An arginine projects from a helix of the flagellar protein FlbD, from Alicyclobacillaceae, into the meeting place of an antibody's VH and VL domains. In the starting model, acidic antibody side chains pair with its charge while aromatic rings lie against it. FlbD is the target here, and the binder is an antibody Fv. All structures and binding effects described are predicted by computation, and none comes from a laboratory measurement.

Target sequence: MLLLTRLNGTDVWLNPYLMEAVEGTPDTVVTLNNGHKYVVRQTPEELEQLVKSYFRETGLCRRSEGEKDCPDRCGSCGP

Starting design: VH: EVKLEESGGGLVQPGGSMKLSCAASGFKDVFAFADWVRQSPEKGLEWVAEIFKFRSLEAIHYAESVKGRFTVSRDDSKSSVYLQMNSLRAEDTGIYYCSGGNYDYWGQGTLVTVSA VL: QVVLTQSPGIMSASPGEKVTITCSASSSVSYMYWFQQKPGTSPKLWIYSTSNLASGVPARFRGSGSGTSYSLTISRMEAEDAATYYCQQVSSTSYTFGGGTKLEIK

The two are predicted to dock like this:
Amino acid sequence: MLLLTRLNGTDVWLNPYLMEAVEGTPDTVVTLNNGHKYVVRQTPEELEQLVKSYFRETGLCRRSEGEKDCPDRCGSCGP
Amino acid sequence: EVKLEESGGGLVQPGGSMKLSCAASGFKDVFAFADWVRQSPEKGLEWVAEIFKFRSLEAIHYAESVKGRFTVSRDDSKSSVYLQMNSLRAEDTGIYYCSGGNYDYWGQGTLVTVSA
Amino acid sequence: QVVLTQSPGIMSASPGEKVTITCSASSSVSYMYWFQQKPGTSPKLWIYSTSNLASGVPARFRGSGSGTSYSLTISRMEAEDAATYYCQQVSSTSYTFGGGTKLEIK
Repeated sequence: MLLLTRLNGTDVWLNPYLMEAVEGTPDTVVTLNNGHKYVVRQTPEELEQLVKSYFRETGLCRRSEGEKDCPDRCGSCGP
Repeated sequence: EVKLEESGGGLVQPGGSMKLSCAASGFKDVFAFADWVRQSPEKGLEWVAEIFKFRSLEAIHYAESVKGRFTVSRDDSKSSVYLQMNSLRAEDTGIYYCSGGNYDYWGQGTLVTVSA
Repeated sequence: QVVLTQSPGIMSASPGEKVTITCSASSSVSYMYWFQQKPGTSPKLWIYSTSNLASGVPARFRGSGSGTSYSLTISRMEAEDAATYYCQQVSSTSYTFGGGTKLEIK
């Protein structure tokens, strides 16, 4: 899970694999693959670094060809 | 089965240019992480560059030794990443590997020789 | 930039021996990657995030460490384990490899 900060200063924990889009004009809006949106204080550039570091630290989770499930440590996979 | 294949290596004079390609098959998201890593007898393994793309997030970073001379790029329609190398120096000589999936997959390597 | 120093540079081990290869960082890093490479082949990810074995890696391998001191251990050496092992730190935007440890079978 990735710790982000809402615009009002409260914490939100998001699964990076569920993050579909990040837009910054001027506020940063994170859209999940279920359509939910979060406005966060991190810039798009900060999110890039946080998500990348998360994946390198935890190992990339994906379905291999023929695999049905994501590794348990991930909870979910990207497409 | 995921496969990566580098191409474009060869002999080039100092100051010259060369473009390496890496094509992927078997997994469309393998290049969410793509890294170029080179190897020489003198320096062993040396990370060269990354190109990261995850949904709308993108990042490109370079080793200090190649900044300003090398450019990474991608073409998702061809499932390929590229390394454009300019102003080549003798110390750029080595086997260049393309790696994807946060180092889970590697190509066979392509030899780049920079010699007068 | 973080410098990784591997020790030893070269070592030999008999079948069944315990093998330990170390990687020292010039400043603290959060985790370590390890790669195995045999002559004429590409590197393979062997251990990621300090202690997680990559797919297909035998259970006799173990990674450990924190801060500036990391290690790769083989509980019982086998002939197929003869290779060069590299550590790599990936906790910044400039990644570095150690110089490698060549492990030979006696």

Numbering runs sequentially along each chain, without an antibody numbering scheme. Binder residues are marked VH or VL; unmarked residues, such as that arginine, Arg56, belong to the target. Each round modifies the parent, the best design so far, and is compared with it.

## Round 1: VH 57 and 102

VH p.Leu57Ala trims a leucine lying against Val22, Leu47, Glu48 and Val51, while VH p.Asn102Trp replaces a hydrogen-bond partner of Arg56. Predicted binding is greatly reduced, and the parent stays. The model cannot place this variant reliably. Lost hydrophobic contact and crowding near Arg56 are both plausible causes.

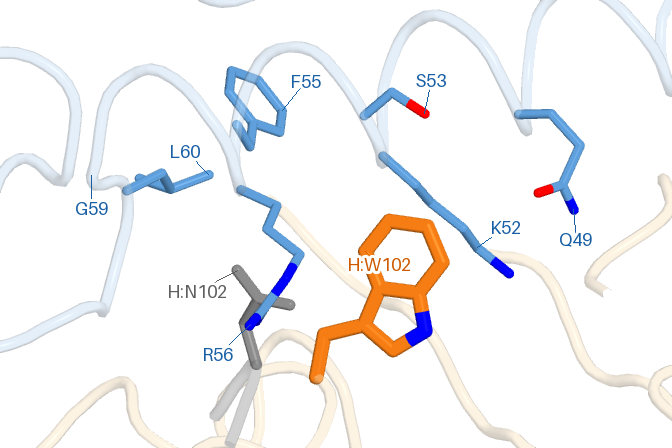
VH p.Asn102Trp near Phe55, Arg56 and Leu60, with the old side chain gray, the new one orange and target residues blue. The close-ups each come from a single predicted structure, whose polar contacts are dashed; the text counts only contacts that most of the models share.

## Round 2: VH 57 and 101

VH p.Leu57Phe puts a ring on the same patch around Val22, and VH p.Gly101Phe replaces a glycine that only grazes Leu60. Predicted binding is improved, and both substitutions are carried forward. VH Phe57 keeps the leucine's contacts and adds Met19, while VH Phe101 lies along Leu60, Cys61 and Arg62. Extra buried surface probably helps, though this round cannot say which ring matters.

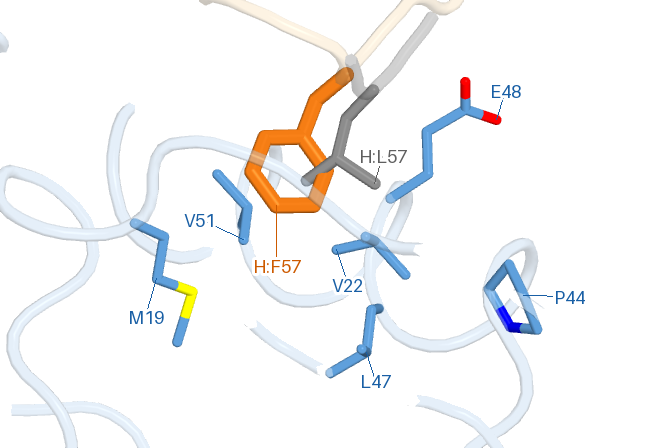
VH p.Leu57Phe among Met19, Val22, Leu47, Glu48 and Val51.

## Round 3: VH 104

VH p.Asp104Phe removes an aspartate that pairs with Arg62 in the starting design but has no stable target contact in this parent. The variant is inferior by the score and is dropped. The phenylalanine finds no lasting partner either, although VH Tyr103 now meets Arg56. These contacts do not explain the decline.

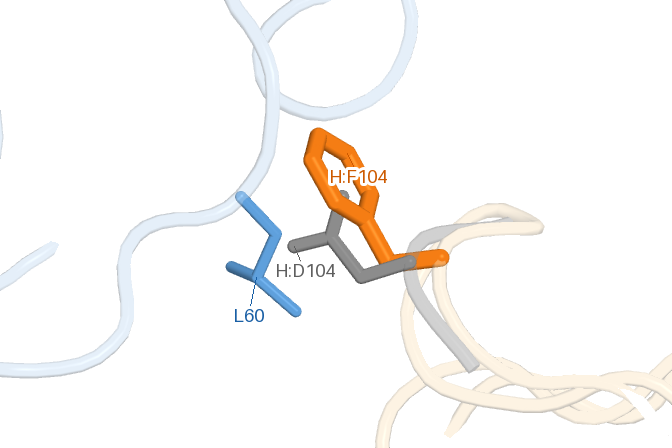
VH p.Asp104Phe shown with the target's Leu60.

## Round 4: VH 33 and 55

VH p.Phe33Asp replaces a ring touching Lys52, Phe55, Arg56 and Leu60. VH p.Arg55Tyr replaces an arginine that forms a salt bridge with Glu20 and hydrogen bonds to the backbone of Tyr17 and Met19. By the model, this variant is far less likely to bind. No dependable complex emerges; losing either the aromatic packing or the charge pair could be responsible.

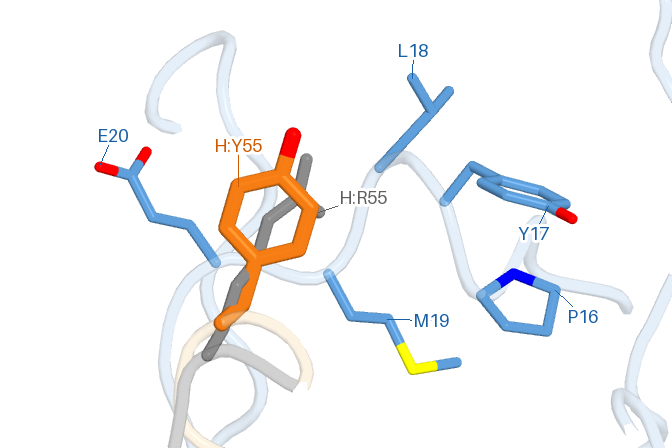
VH p.Arg55Tyr beside Tyr17, Met19 and Glu20.

## Round 5: VH 35 and 59

VH p.Asp35Tyr changes a salt-bridge partner of Arg56, and VH p.Ala59Met lengthens a residue that just brushes Gln49 and Lys52. Predicted binding is sharply reduced, so neither is kept. VH Tyr35 hydrogen bonds to Arg56 and VH Met59 reaches Pro44, Glu45 and Glu48, but the binder shifts. VH Phe33 loses Arg56 and Leu60, and VH Glu50 approaches the like-charged Glu48. The added bulk may displace a better arrangement.

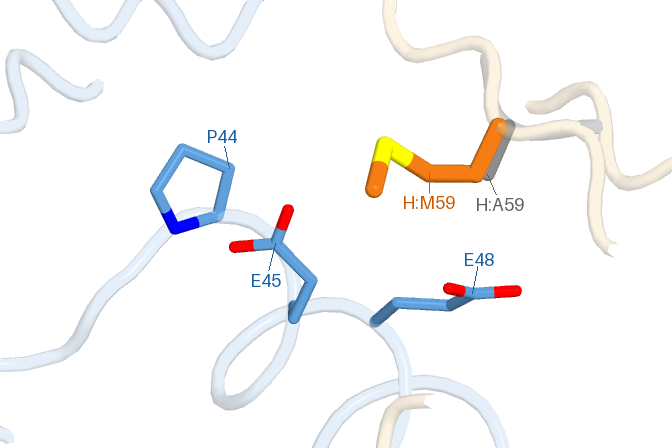
VH p.Ala59Met near Pro44, Glu45 and Glu48, with the old binder superimposed on the new pose.

## Round 6: VH 27

VH p.Phe27Arg exchanges a ring resting on Arg62 for a positive side chain. Predicted binding is essentially unchanged, and the parent stands. The arginine makes no stable target contact. Arg62 loses its hydrogen bond with VH Tyr105 but gains a salt bridge with VH Asp104, which may compensate.

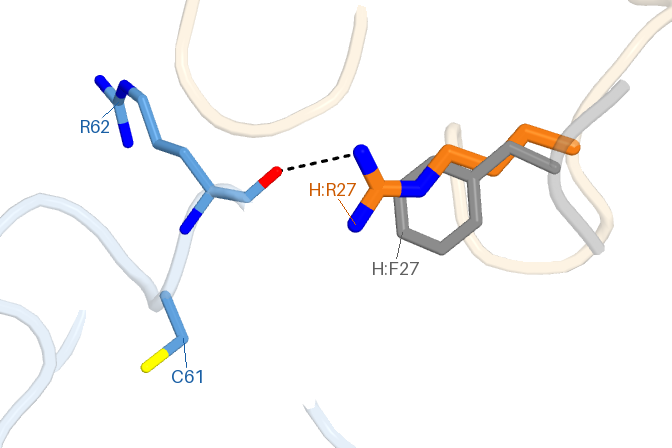
VH p.Phe27Arg shown with Cys61 and Arg62.

## Round 7: VH 50

VH p.Glu50Val puts a small nonpolar residue where a glutamate forms salt bridges with Lys52 and Arg56. The result is far inferior by the score, with no trustworthy binding geometry. Because the substitution comes alone, the loss belongs to this position. The helix's neighboring positive charges probably need an acidic partner when the antibody covers them.

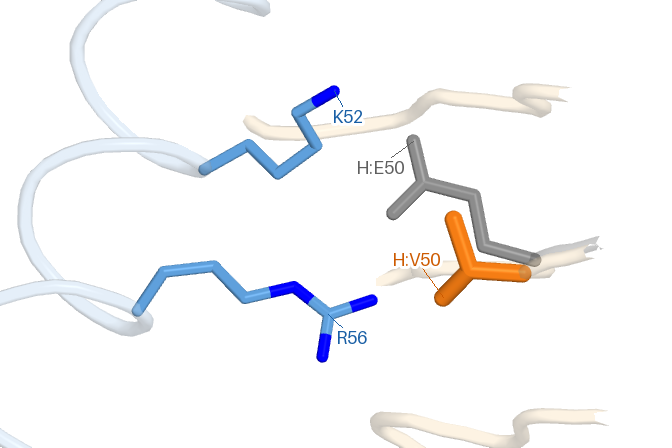
VH p.Glu50Val near Lys52 and Arg56, with the variant superimposed on the parent's pose.

## Round 8: VH 55 and VL 93

VH p.Arg55Lys changes the residue that pairs with Glu20 and bonds to the Tyr17 and Met19 backbone. VL p.Thr93Asn changes one that hardly reaches Gln49. The model rates this design more likely to bind, and it becomes the parent. VH Lys55 gives up the Met19 bond but holds Glu20 and Tyr17. VL Asn93 hydrogen bonds to Gln49 and Lys52, and VL Tyr31 gains contact with Arg56. The amide's new bonds are a plausible source of the gain, but neither substitution is tested alone.

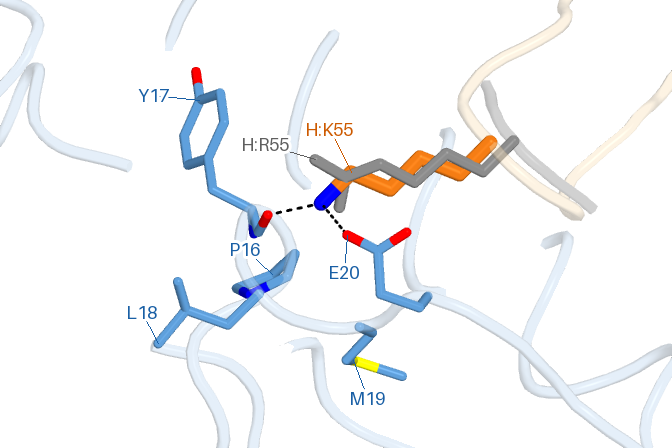
VH p.Arg55Lys beside Tyr17, Met19 and Glu20.

## Round 9: VH 57

VH p.Phe57Leu restores leucine where the ring covers Met19, Val22, Leu47, Glu48 and Val51. Predicted binding is reduced, so phenylalanine stays. The leucine misses Met19 and Glu48, and VH Asp35 loses its salt bridge to Arg56. This reversal isolates one half of round 2 and suggests that the larger side chain fills this mostly hydrophobic patch better.

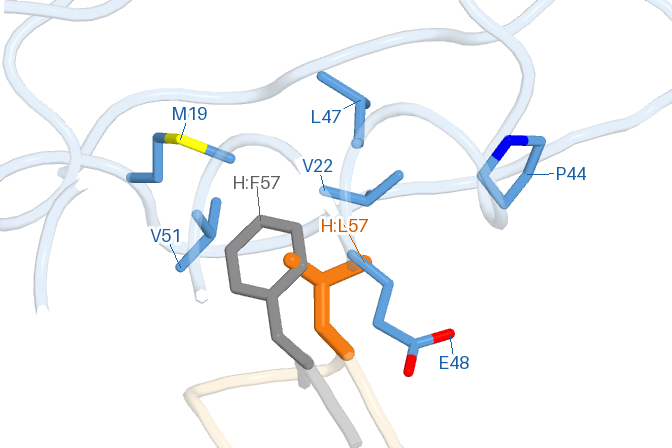
VH p.Phe57Leu among Met19, Val22, Leu47, Glu48 and Val51.

## Round 10: VL 33

VL p.Tyr33Phe deletes a hydroxyl that bonds to the Arg56 backbone. By the score, the variant is about level with the parent, which is retained. The ring now only skims Arg56 and Glu57, while VH Asn102 gains hydrogen bonds to the Phe55 and Arg56 backbone, perhaps offsetting the loss.

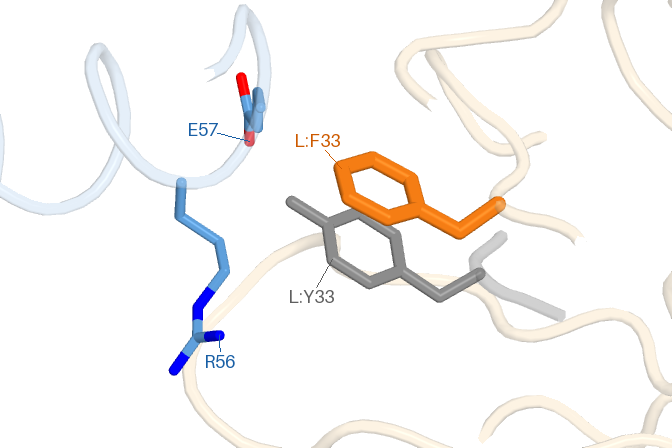
VL p.Tyr33Phe next to Arg56 and Glu57.

## Round 11: VH 52 and 104

VH p.Phe52Gln replaces a ring set against Lys52 and Phe55, and VH p.Asp104Met removes an aspartate that now pairs with Arg73. Predicted binding is greatly reduced, and the model settles on no reliable arrangement. Glutamine is probably a poor stand-in for a flat nonpolar face, but the missing charge could also contribute.

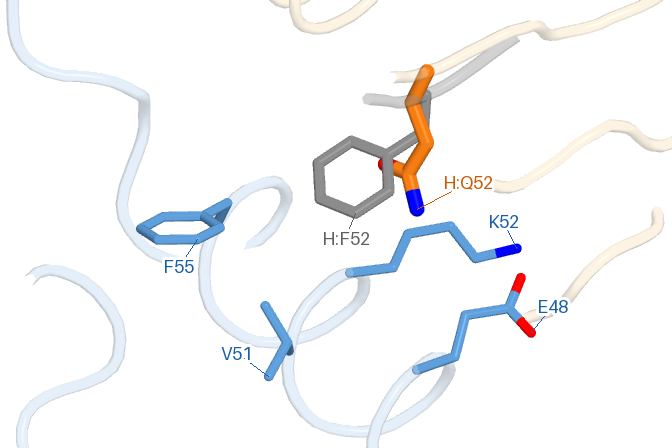
VH p.Phe52Gln with Glu48, Val51, Lys52 and Phe55.

## Round 12: VH 26 and 52

VH p.Gly26Glu alters a glycine whose backbone bonds to Arg62, and VH p.Phe52Tyr adds a hydroxyl to the ring on Lys52 and Phe55. This pair is much inferior by the score. VH Glu26 has no lasting target contact, VH Tyr52 keeps Lys52 but loses Phe55, and VH Ser56 releases the Glu20 backbone. The hydroxyl may suit its surroundings poorly, or the first VH loop may need glycine's flexibility.

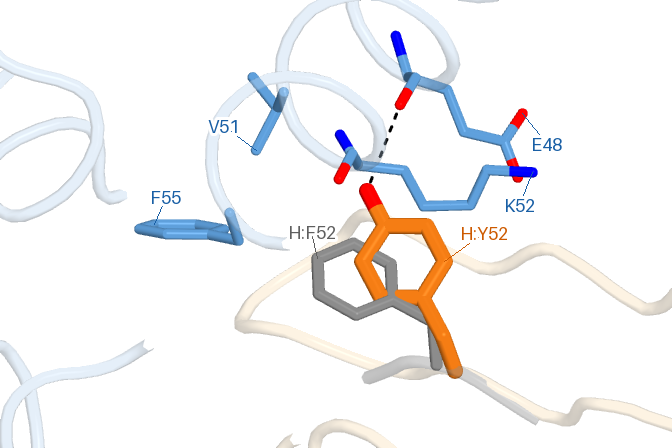
VH p.Phe52Tyr with Glu48, Val51, Lys52 and Phe55.

## Round 13: VH 33 and VL 48

VH p.Phe33Glu swaps the ring contacting Lys52, Phe55, Arg56 and Leu60 for an acid. VL p.Tyr48Trp enlarges a framework residue lying on Thr58 and Arg73. Binding becomes far less likely, by the model, and no convincing complex forms. As in round 4, an acid at VH 33 may fail to replace nonpolar packing despite the positive charges nearby, although the tryptophan's effect cannot be separated.

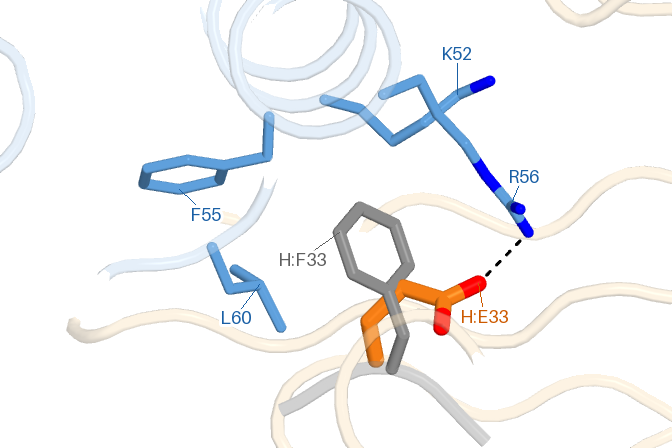
VH p.Phe33Glu among Lys52, Phe55, Arg56 and Leu60.

## Round 14: VH 33 and VL 95

VH p.Phe33Tyr adds a hydroxyl to that same ring, while VL p.Tyr95Arg replaces a tyrosine that bonds to Lys52 and leans on Arg56. Predicted binding is strongly reduced, and the parent remains. VH Tyr33 loses Phe55 and Leu60, VL Arg95 sits close to Arg56, and VL Asn93 loses its bond to Lys52. Charge repulsion and poorer packing are both likely contributors.

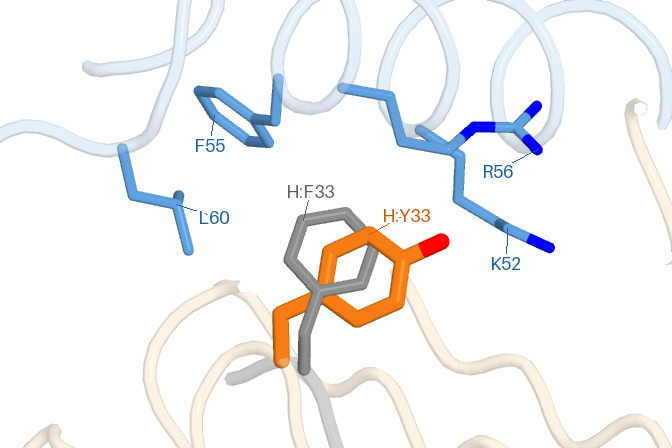
VH p.Phe33Tyr among Lys52, Phe55, Arg56 and Leu60.

## Round 15: VH 56 and 101

VH p.Ser56Val replaces a serine bonded to the Glu20 backbone, and VH p.Phe101Gly removes the ring along Leu60, Cys61 and Arg62. The variant is about as likely to bind, by the model, and is not adopted. VH Val56 rests on Glu20 and Ala21, VH Gly101 scarcely meets Arg62, and VH Phe54 picks up Leu60. Either the ring at VH 101 contributes little or the new contacts make up for it.

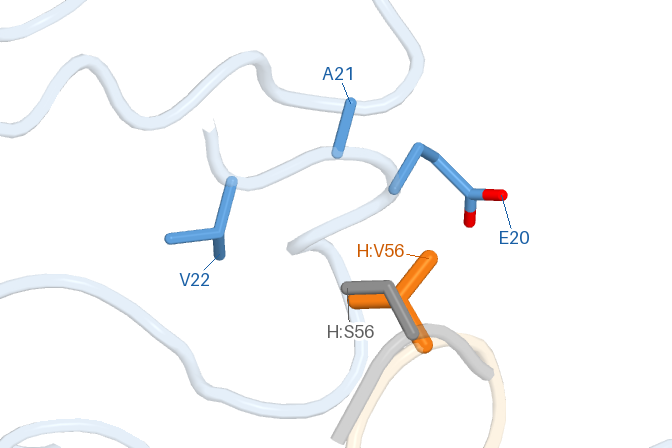
VH p.Ser56Val beside Glu20, Ala21 and Val22.

## Round 16: VH 32

VH p.Ala32Val enlarges an alanine in marginal contact with Leu60. The design is superior by the score and becomes the parent. The valine sits against Leu60, and VH Ser56 gains a hydrogen bond to the Val22 backbone. The branched side chain probably closes a small hydrophobic gap.

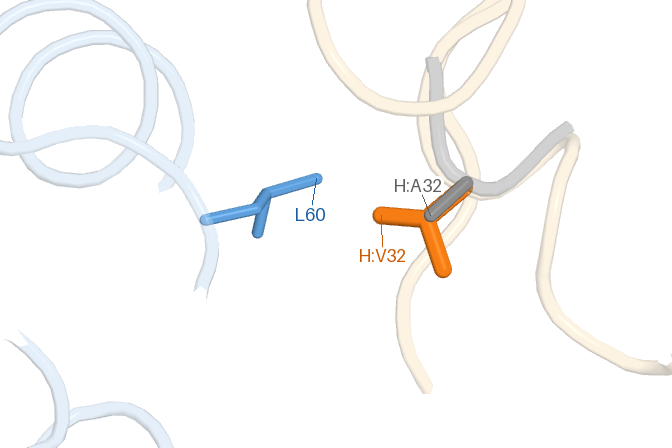
VH p.Ala32Val next to the target's Leu60.

## Round 17: VH 27 and 56

VH p.Phe27Arg replaces the ring on Arg62, together with VH p.Ser56Val at the serine now bonded to the Val22 backbone. Predicted binding is about the same, and neither is carried forward. VH Arg27 only brushes Arg63, VH Val56 contacts Glu20 and Ala21, and VH His61 loses its bond to Lys52. Taken with rounds 6 and 15, this suggests that both positions tolerate change.

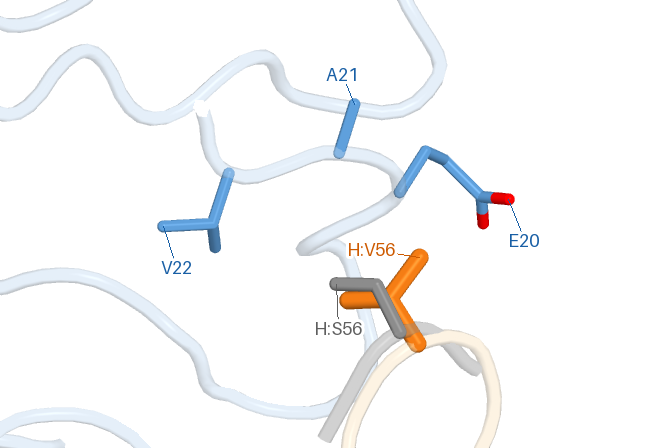
VH p.Ser56Val shown with Glu20, Ala21 and Val22.

## The resulting design

The best design comes from round 16 and carries VH p.Ala32Val, VH p.Arg55Lys, VH p.Leu57Phe, VH p.Gly101Phe and VL p.Thr93Asn. Its predicted binding is greatly improved over the start, with moderate confidence in the modelled interface.

Final design: VH: EVKLEESGGGLVQPGGSMKLSCAASGFKDVFVFADWVRQSPEKGLEWVAEIFKFKSFEAIHYAESVKGRFTVSRDDSKSSVYLQMNSLRAEDTGIYYCSGFNYDYWGQGTLVTVSA VL: QVVLTQSPGIMSASPGEKVTITCSASSSVSYMYWFQQKPGTSPKLWIYSTSNLASGVPARFRGSGSGTSYSLTISRMEAEDAATYYCQQVSSNSYTFGGGTKLEIK

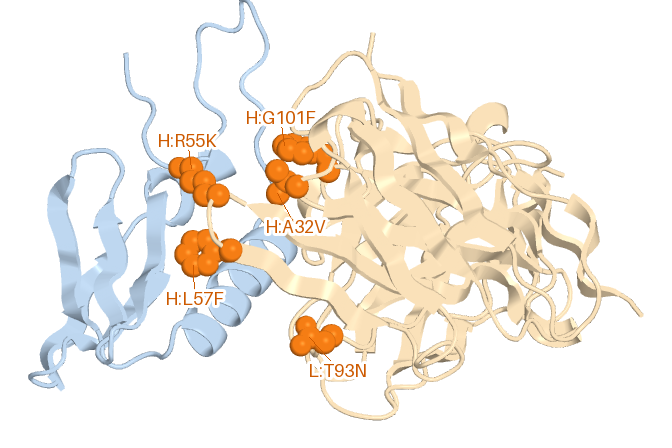
The whole final complex, with the target pale blue, the binder pale orange and side chains that differ from the start as orange spheres.

## What FlbD wants from a binder

The predictions favor acids facing Lys52 and Arg56, most clearly glutamate at VH 50 and probably aspartate at VH 35, flanked by phenylalanines at VH 33 and VH 52 that reach Phe55. They also favor fuller hydrophobic contact on either side: phenylalanine at VH 57 for the patch around Met19 and Val22, and valine at VH 32 for Leu60, each supported by a single substitution. Paired substitutions suggest a positive residue at VH 55 for Glu20 and a hydrogen-bonding amide at VL 93. VH 27, VH 56, VL 33 and possibly VH 101 appear more forgiving.

By the model, the clearest things to avoid are losing the acid at VH 50, shrinking VH 57 and placing phenylalanine at VH 104. With less certain attribution, the predictions also disfavor polar replacements at VH 33 or VH 52, even tyrosine, and added bulk or positive charge beside Arg56.